# Designing a minibinder against spermidine N(1)-acetyltransferase

The target is a Bacillus spermidine N(1)-acetyltransferase, an enzyme that transfers an acetyl group to polyamines.

Target sequence: MIKISFQDKIRSIHHSFGGDFLNIRLLTPDDAEEYAALRLEALQLNPEGFAMSYEEEPINIEDKYKVRFASSKSMWTFGAFHQGQLVGAVTLIQETLQKLKHRANLTAMYVTPSARGKGAGQSLMTKALSFAREQEDIEQMYLSVVTTNHSAKRLYRSVGFESYAVEEKALKWTDTYADEEKMVLFLS

Starting binder, 63 residues: MDKIVKVIKEKFKNAELNSFYEDDERKYAIFFIPSKKSGKIANIAYVVEDLDNNLKKVFLEKV

This is the structural model for those sequences.
């Protein structure tokens, strides 16, 4: 007998994706291997966009994500699936200290190159924001983006984020620096 | 678990245990590490202890 709750989790919001359907849902431990591969791709192809470097990821990173998706609290990862394949992801992390838990962060936003420009990023952001609104105690959303990533900034502005600061030389890798733009959205 | 918590808090005194999980092969722990200045989560530490070869790895993820 199939439980409706699993079916509801899989059926999540459908979005247009190049004339096909995109499935956005929370990742589970069964997704850990595929997410690990996407994460390593992201770090290797876009090192300036992430604080973690490719070389810092462990060989057994799949197990890290299994435990995260099974047991972590106040931390949720959404995946975008096209024809059953994970093509993008974003992570929502709510602050934990009593005076700060009205705040949440969006981090680790990535869409694989072959899936870019087809609405996956917007679908991920929309799902994460809708989920955050359902938490009732989250009032503010924060993210950081490399100042030169104009396509990401356009996406974030399109869903309501606004820039409030620039952090110069926020990231350093090899002999290169990246400035980061800090953005906020009030869920009101 | 107590040993993992002690090791992490020796390096990051303000670390907060988020979750702990153990199976037949490994122990896993997730810690949030707030900034001492702001109290906002600045890092996430993942601890994976492989019981087969006594390998313990600590990974930091910047938020």
């Amino acid at each position: 007998m199939i439980k409706i709750s699993f079916q509801d989790k899989i059926r999540s919001i459908h979005h247009s994706f190049g004339g096909d359907f995109l499935n956005i849902r929370l990742l589970t431990p069964d997704d850990a291997e595929e997410y690990a591969a996407l994460r390593l791709e992201a770090l290797q192809l876009n090192p300036e966009g992430f604080a973690m470097s490719y070389e810092e990821e462990p060989i057994n990173i799949e197990d890290k994500y299994k435990v995260r998706f099974a047991s972590s609290k106040s931390m949720w990862t959404f995946g975008a699936f096209h024809q059953g394949q994970l093509v993008g992801a974003v992570t929502l992390i709510q602050e934990t200290l009593q005076k700060l838990k009205h705040r949440a962060n969006l981090t680790a936003m990535y869409v694989t190159p072959s899936a870019r420009g087809k609405g996956a990023g917007q679908s991920l952001m929309t799902k994460a924001l809708s989920f955050a609104r359902e938490q009732e105690d989250i009032e503010q959303m924060y993210l950081s983006v490399v100042t030169t990533n104009h396509s990401a900034k356009r996406l974030y502005r399109s869903v309501g984020f606004e820039s409030y600061a620039v952090e110069e030389k926020a990231l350093k890798w090899t002999d290169t620096y990246a400035d980061e733009e800090k953005m906020v959205l009030f869920l009101s | 678990m107590d040993k993992i918590v002690k090791v992490i808090k020796e390096k990051f005194k303000n670390a907060e245990l988020n979750s702990f999980y153990e199976d037949d092969e490994r122990k896993y722990a997730i810690f949030f590490i707030p900034s001492k200045k702001s109290g906002k989560i600045a890092n996430i530490a993942y601890v994976v202890e492989d019981l087969d070869n006594n390998l313990k790895k600590v990974f930091l993820e910047k938020v």

The site includes a helical stretch bearing target D63, K64, V67 and R68, strand residues M75 and I93, and a loop holding E95, T96 and L97. The binder meets it mainly with four strands. All structures and binding effects here are model predictions, untested by experiment.

Each mutant alters the binder and is compared with the baseline, the best design up to that point.

## Y28F+G39F

Y28F+G39F scores far below the starting design. In the baseline, Y28 on strand 2 rests against target D63 and V67, while loop residue G39 grazes target E95, L97 and L100. One mutation removes a hydroxyl, and the other puts a bulky ring in a flexible loop. The mutant cannot be placed reliably on the target, and either mutation could be responsible.

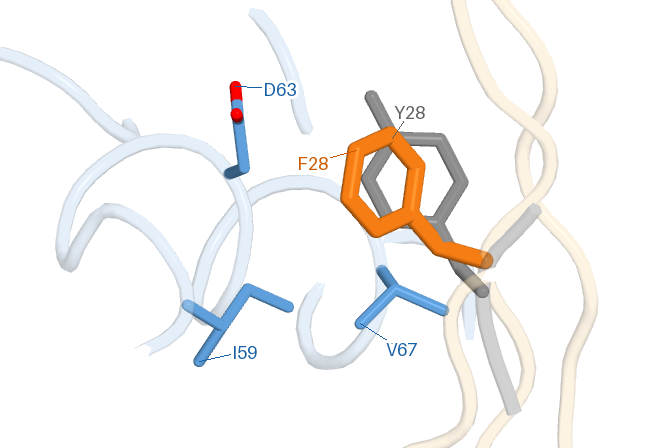
Y28F near target I59, D63 and V67, with the old side chain gray, the new one orange and target residues blue. Only one of the repeated predictions is pictured each time, with dashes for its possible hydrogen bonds; some don't hold up in repeat predictions, and the text doesn't count them.

## N18H+E61D

N18H+E61D leaves the modelled interaction about unchanged. On strand 1, H18 keeps the asparagine's hydrogen bond to the backbone of target K73 and adds one to target S71, which binder S19 releases. On strand 4, the shorter D61 keeps the salt bridge to target R68, trades R39 for K64 and loses contact with M52. These exchanges may roughly cancel, and neither mutation is kept.

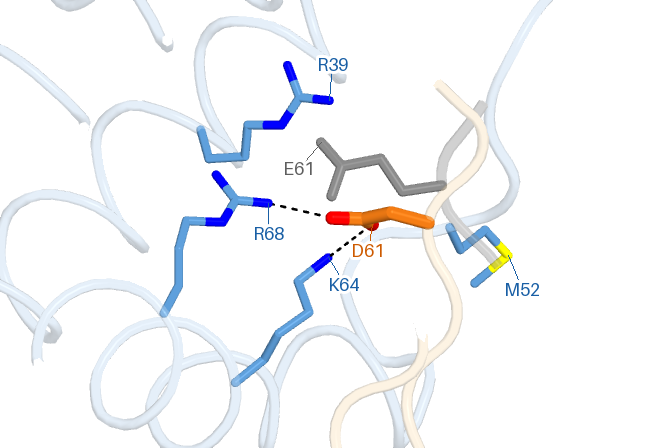
E61D with target R39, M52, K64 and R68.

## I41M+K57E

With I41M+K57E, the modelled interaction gets weaker. Loop residue I41 lies against target E95 and hydrogen-bonds to it through its own backbone, whereas M41 has no stable contact. On strand 4, K57 only brushes target P58, and E57 hydrogen-bonds to target N60 as the binder shifts. Losing the loop's hold may outweigh that new bond, although the charge reversal could also contribute.

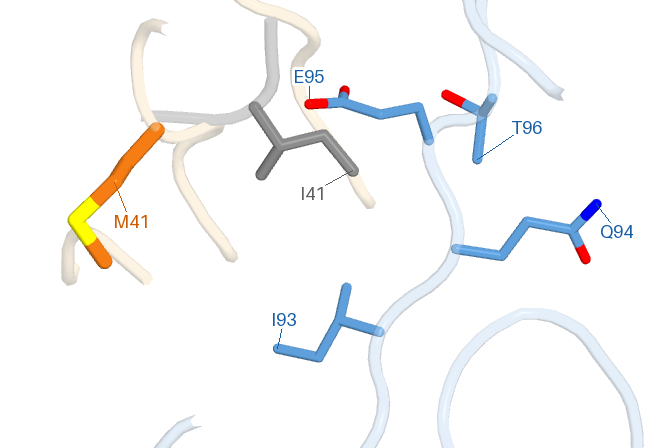
I41M beside target I93, Q94, E95 and T96.

## I4V+E16R

I4V+E16R scores above the baseline. Position 4, in the binder's helix, makes no lasting target contact with either side chain. Neither does E16 on strand 1, but R16 hydrogen-bonds to target T96 and lies against T96 and L97. Arginine's long aliphatic stem and polar tip plausibly suit this mixed surface, though its effect is not isolated. Both mutations enter the baseline.

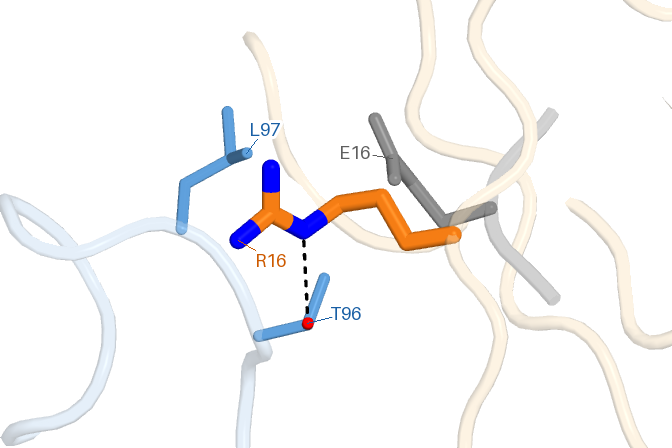
E16R with target T96 and L97.

## E22D+Y46R+K57N

E22D+Y46R+K57N scores far below the new baseline. E22 on strand 1 has no regular target partner, but Y46 on strand 3 touches target K64, V67, R68 and M75 and hydrogen-bonds to R68. Binder K57 now forms a salt bridge with target D63. No dependable pose emerges for the mutant. Arginine at 46 may be repelled by target K64 and R68, while asparagine at 57 lacks the charge for a salt bridge.

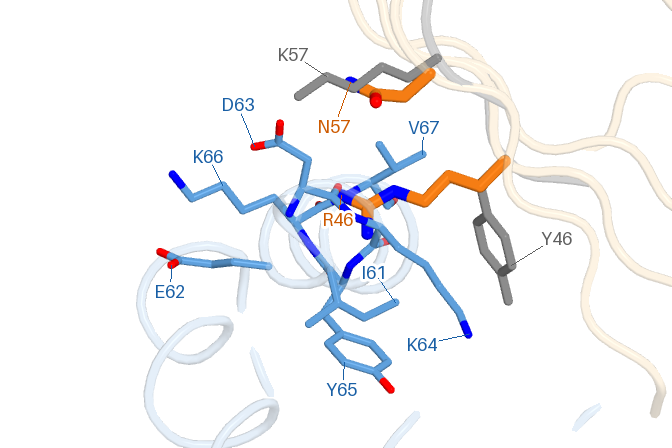
Y46R and K57N laid onto the earlier design's pose, near target I61, D63, K64 and V67.

## Y28V+A29I

The modelled interaction gets much weaker with Y28V+A29I. On strand 2, V28 still touches target V67 as the tyrosine does, while I29 loses the alanine's faint contact with it. Elsewhere, the hydrogen bond from binder S19 to target S71 disappears. These modest changes do not explain so large a drop.

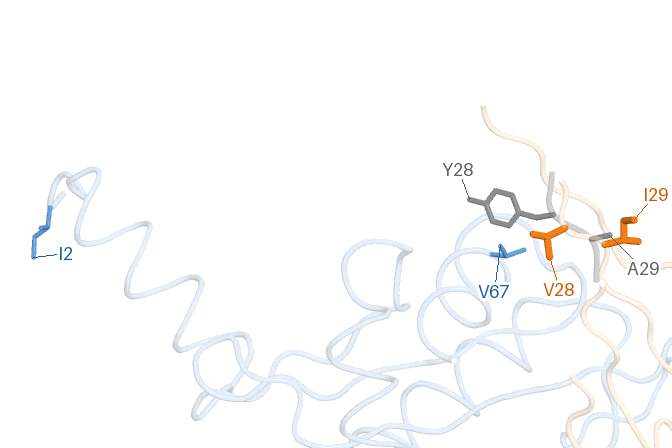
Y28V and A29I with target I2 and V67.

## R16E+I44T+Y46E

R16E+I44T+Y46E also scores far below the baseline. It replaces the arginine that holds target T96 and L97, the strand 3 isoleucine against target M75, and the tyrosine spanning target K64, V67, R68 and M75. The predicted pose is too uncertain to show new contacts. With several contact points altered together, the loss cannot be assigned to any one mutation.

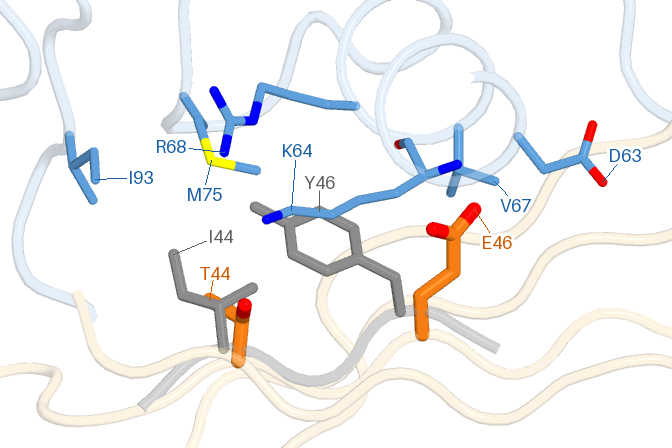
Y46E and I44T laid onto the earlier design's pose, near target K64, R68, M75 and I93.

## F20V+Y46A

F20V+Y46A scores below the baseline. Position 20 on strand 1 stays out of the interface. At 46, alanine retains only the contact with target V67, giving up K64, M75 and the hydrogen bond to R68. A methyl group probably offers too little to the target's basic side chains, although F20V might also disturb the binder's own packing.

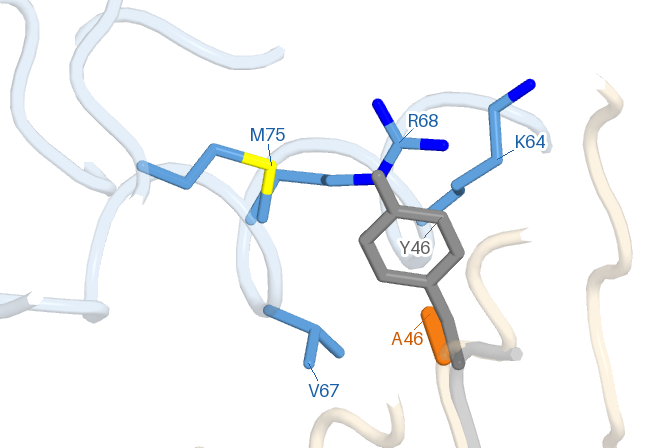
Y46A with target K64, V67, R68 and M75.

## E22V+I41D

E22V+I41D makes the modelled interaction much weaker. Position 22 again has no steady partner. D41 gains a hydrogen bond to target T96, but loses the isoleucine's packing on E95 and T96 and its backbone bond to E95. It also sets a negative charge beside target E95, so repulsion likely adds to the cost of loosening this loop.

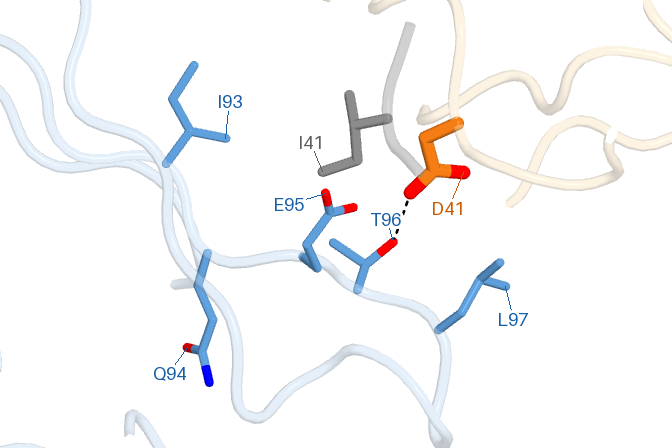
I41D beside target I93, E95, T96 and L97.

## Y21T+I30L

Y21T+I30L scores above the baseline. On strand 1, Y21 rests on target A70, which T21 only skims. On strand 2, I30 packs against target V67 and M75, whereas L30 touches them lightly. Meanwhile, binder F32 reaches target I93 and binder V48 reaches target D63. Neighbouring side chains may settle better, but the contacts give no clear explanation. Both mutations are carried forward.

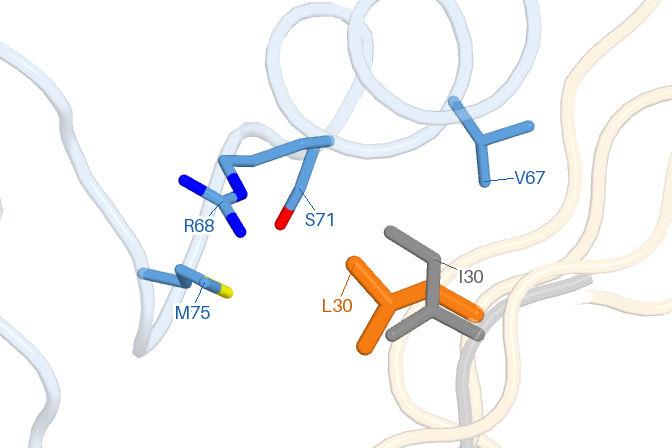
I30L with target V67, R68, S71 and M75.

## N14G+S38T+Y46E

With N14G+S38T+Y46E, the modelled interaction gets stronger, and all three mutations join the baseline. Loop position 14 has no stable contact before or after, and T38 loses the serine's slight touch on target L100. E46 gives up the tyrosine's packing on target V67 and R68, but stays against K64 and forms salt bridges with K64 and R68. The binder shifts, bringing its Y28 against target D63 and K64.

Charge complementarity is the likeliest source of the gain. Y46E also appears in the much lower-scoring R16E+I44T+Y46E, so either its companions there do the damage or its value depends on the surrounding sequence.

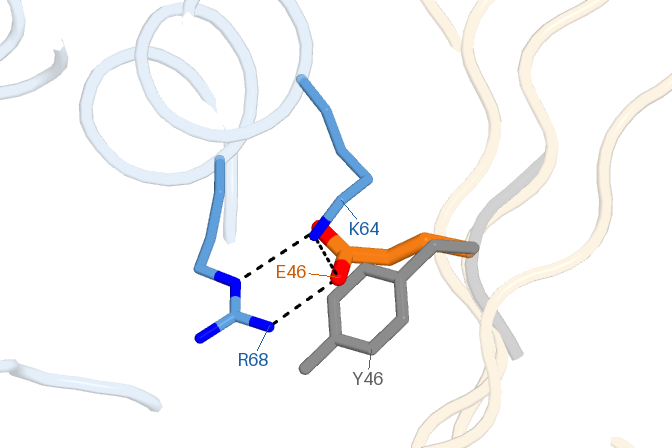
Y46E with target K64 and R68, the old binder laid onto the new pose.

## V5I+K57E

V5I+K57E scores below this baseline. Helix position 5 stays clear of the target. K57, which now lies against target I59, gives way to a glutamate that hydrogen-bonds to target N60 but sits near the acidic D63. The pose moves, and binder N18 loses part of its hold on target K73. Repulsion from target D63 may contribute.

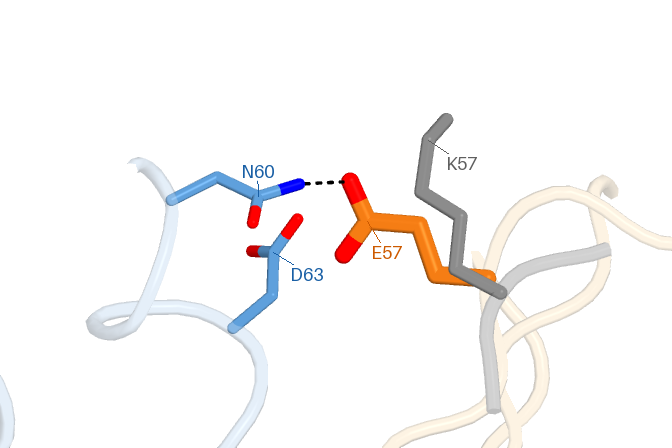
K57E with target N60 and D63, the old binder laid onto the new pose.

## P34K+I44T+K57E

P34K+I44T+K57E scores far below the baseline. On strand 2, K34 reaches target T96 and L97, where the proline has no steady contact, but binder R16 loses both partners. T44 keeps target M75 and hydrogen-bonds to R68, yet gives up I93. E57 again trades target I59 for N60, and the binder shifts. The new hydrogen bonds apparently fail to repay the contacts lost.

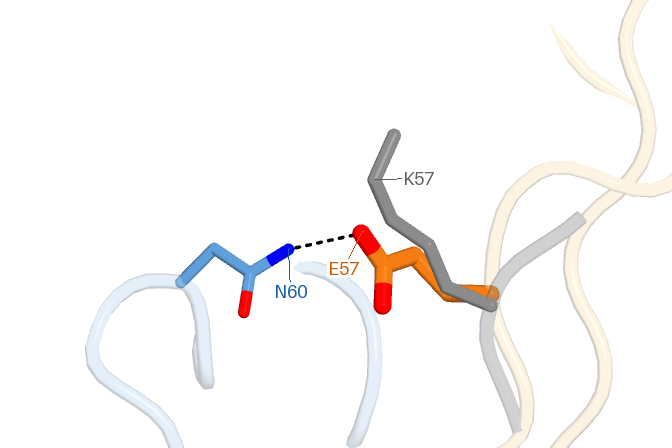
K57E with target N60, the old binder laid onto the new pose.

## I44T+D52E

The modelled interaction gets weaker with I44T+D52E. Loop position 52 has no lasting target contact with either acid. I44 packs against target M75 and I93, but the smaller, more polar threonine hardly reaches them. Poorer cover of this hydrophobic patch is the probable cause, consistent with every I44T mutant so far.

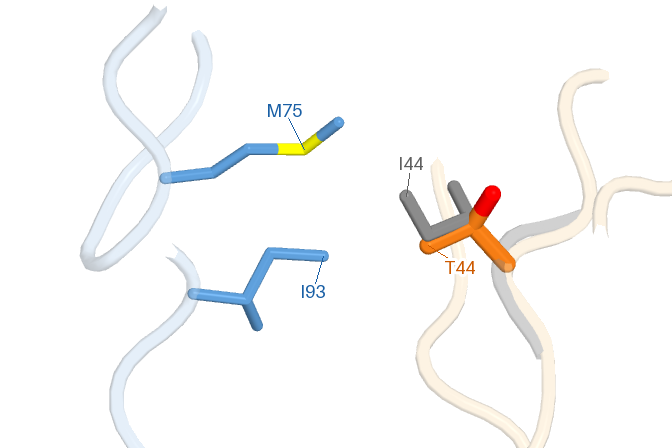
I44T with target M75 and I93.

## F12Y+K36S+K57E

F12Y+K36S+K57E scores below the baseline. Loop positions 12 and 36 remain off the interface. E57 once more leaves target I59 for a hydrogen bond to N60, and in the shifted pose binder R16 loses its bond to target T96. The repeated pattern suggests that glutamate suits position 57 poorly, though it is never tested alone.

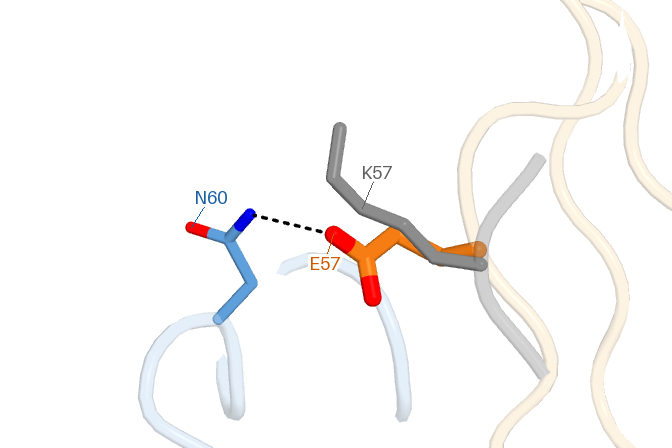
K57E beside target N60, the old binder laid onto the new pose.

## R16E+L55I

R16E+L55I weakens the modelled interaction. E16 loses the arginine's hydrogen bond to target T96 and its contact with L97. On strand 4, I55 loses the leucine's contact with target E57, and the binder moves. The result mirrors the earlier gain with E16R and supports arginine here, though L55I may share the cost.

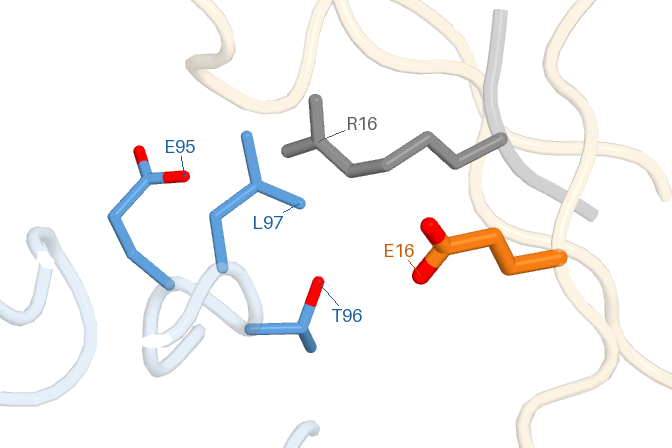
R16E with target E95, T96 and L97.

## N18D+T21R+L60W

N18D+T21R+L60W scores far below the baseline. D18 hydrogen-bonds to target S72 and the backbones of K73 and S74, but the bond from its own backbone to K73 is gone. R21 abandons target V67 and S71 for P29, A70 and the backbone of K66. On strand 4, W60 grazes target M52 instead of F50 and A51. The pose shifts and binder Y28 leaves target D63 and K64, suggesting that the new contacts come at the expense of the central fit.

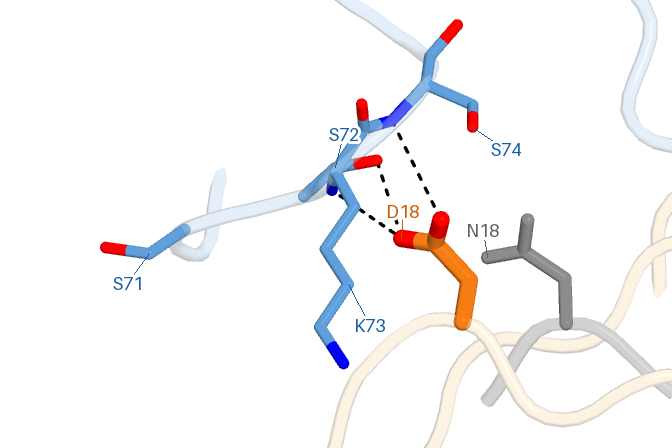
N18D with target S71, S72, K73 and S74.

## The final design

The best design carries I4V+N14G+E16R+Y21T+I30L+S38T+Y46E. It scores far above the start, and its interface is predicted with confidence.

Final sequence: MDKVVKVIKEKFKGARLNSFTEDDERKYALFFIPSKKTGKIANIAEVVEDLDNNLKKVFLEKV

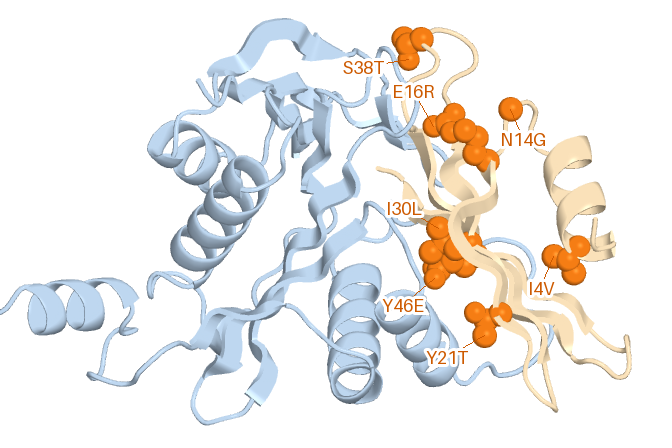
The final complex, with the target pale blue, the binder pale orange and side chains that differ from the start as orange spheres.

## What this target wants from a binder

Along the target's helix, the predictions favor matched charges. Binder E46 pairs with target K64 and R68, binder E61 with target R39 and R68, and binder R26 with target D63. Beside them, binder Y28 covers target D63, K64 and V67, and the small, polar T21 meets target V67 and S71. Binder N18 hydrogen-bonds to target K73, and histidine appears tolerated there.

Around target M75 and I93, the predictions favor hydrophobic side chains, supplied by binder F32 and I44. The target's E95 to L97 loop is best served by arginine at binder position 16 and isoleucine at 41. On strand 4, lysine is preferred at 57.

The predictions disfavor acids at binder positions 16, 41 and 57, methionine at 41, threonine at 44, alanine or arginine at 46, and replacing Y28. Because the mutations come in groups, each preference is an inference. Throughout, an added hydrogen bond seldom improves the modelled interaction when established packing is lost with it.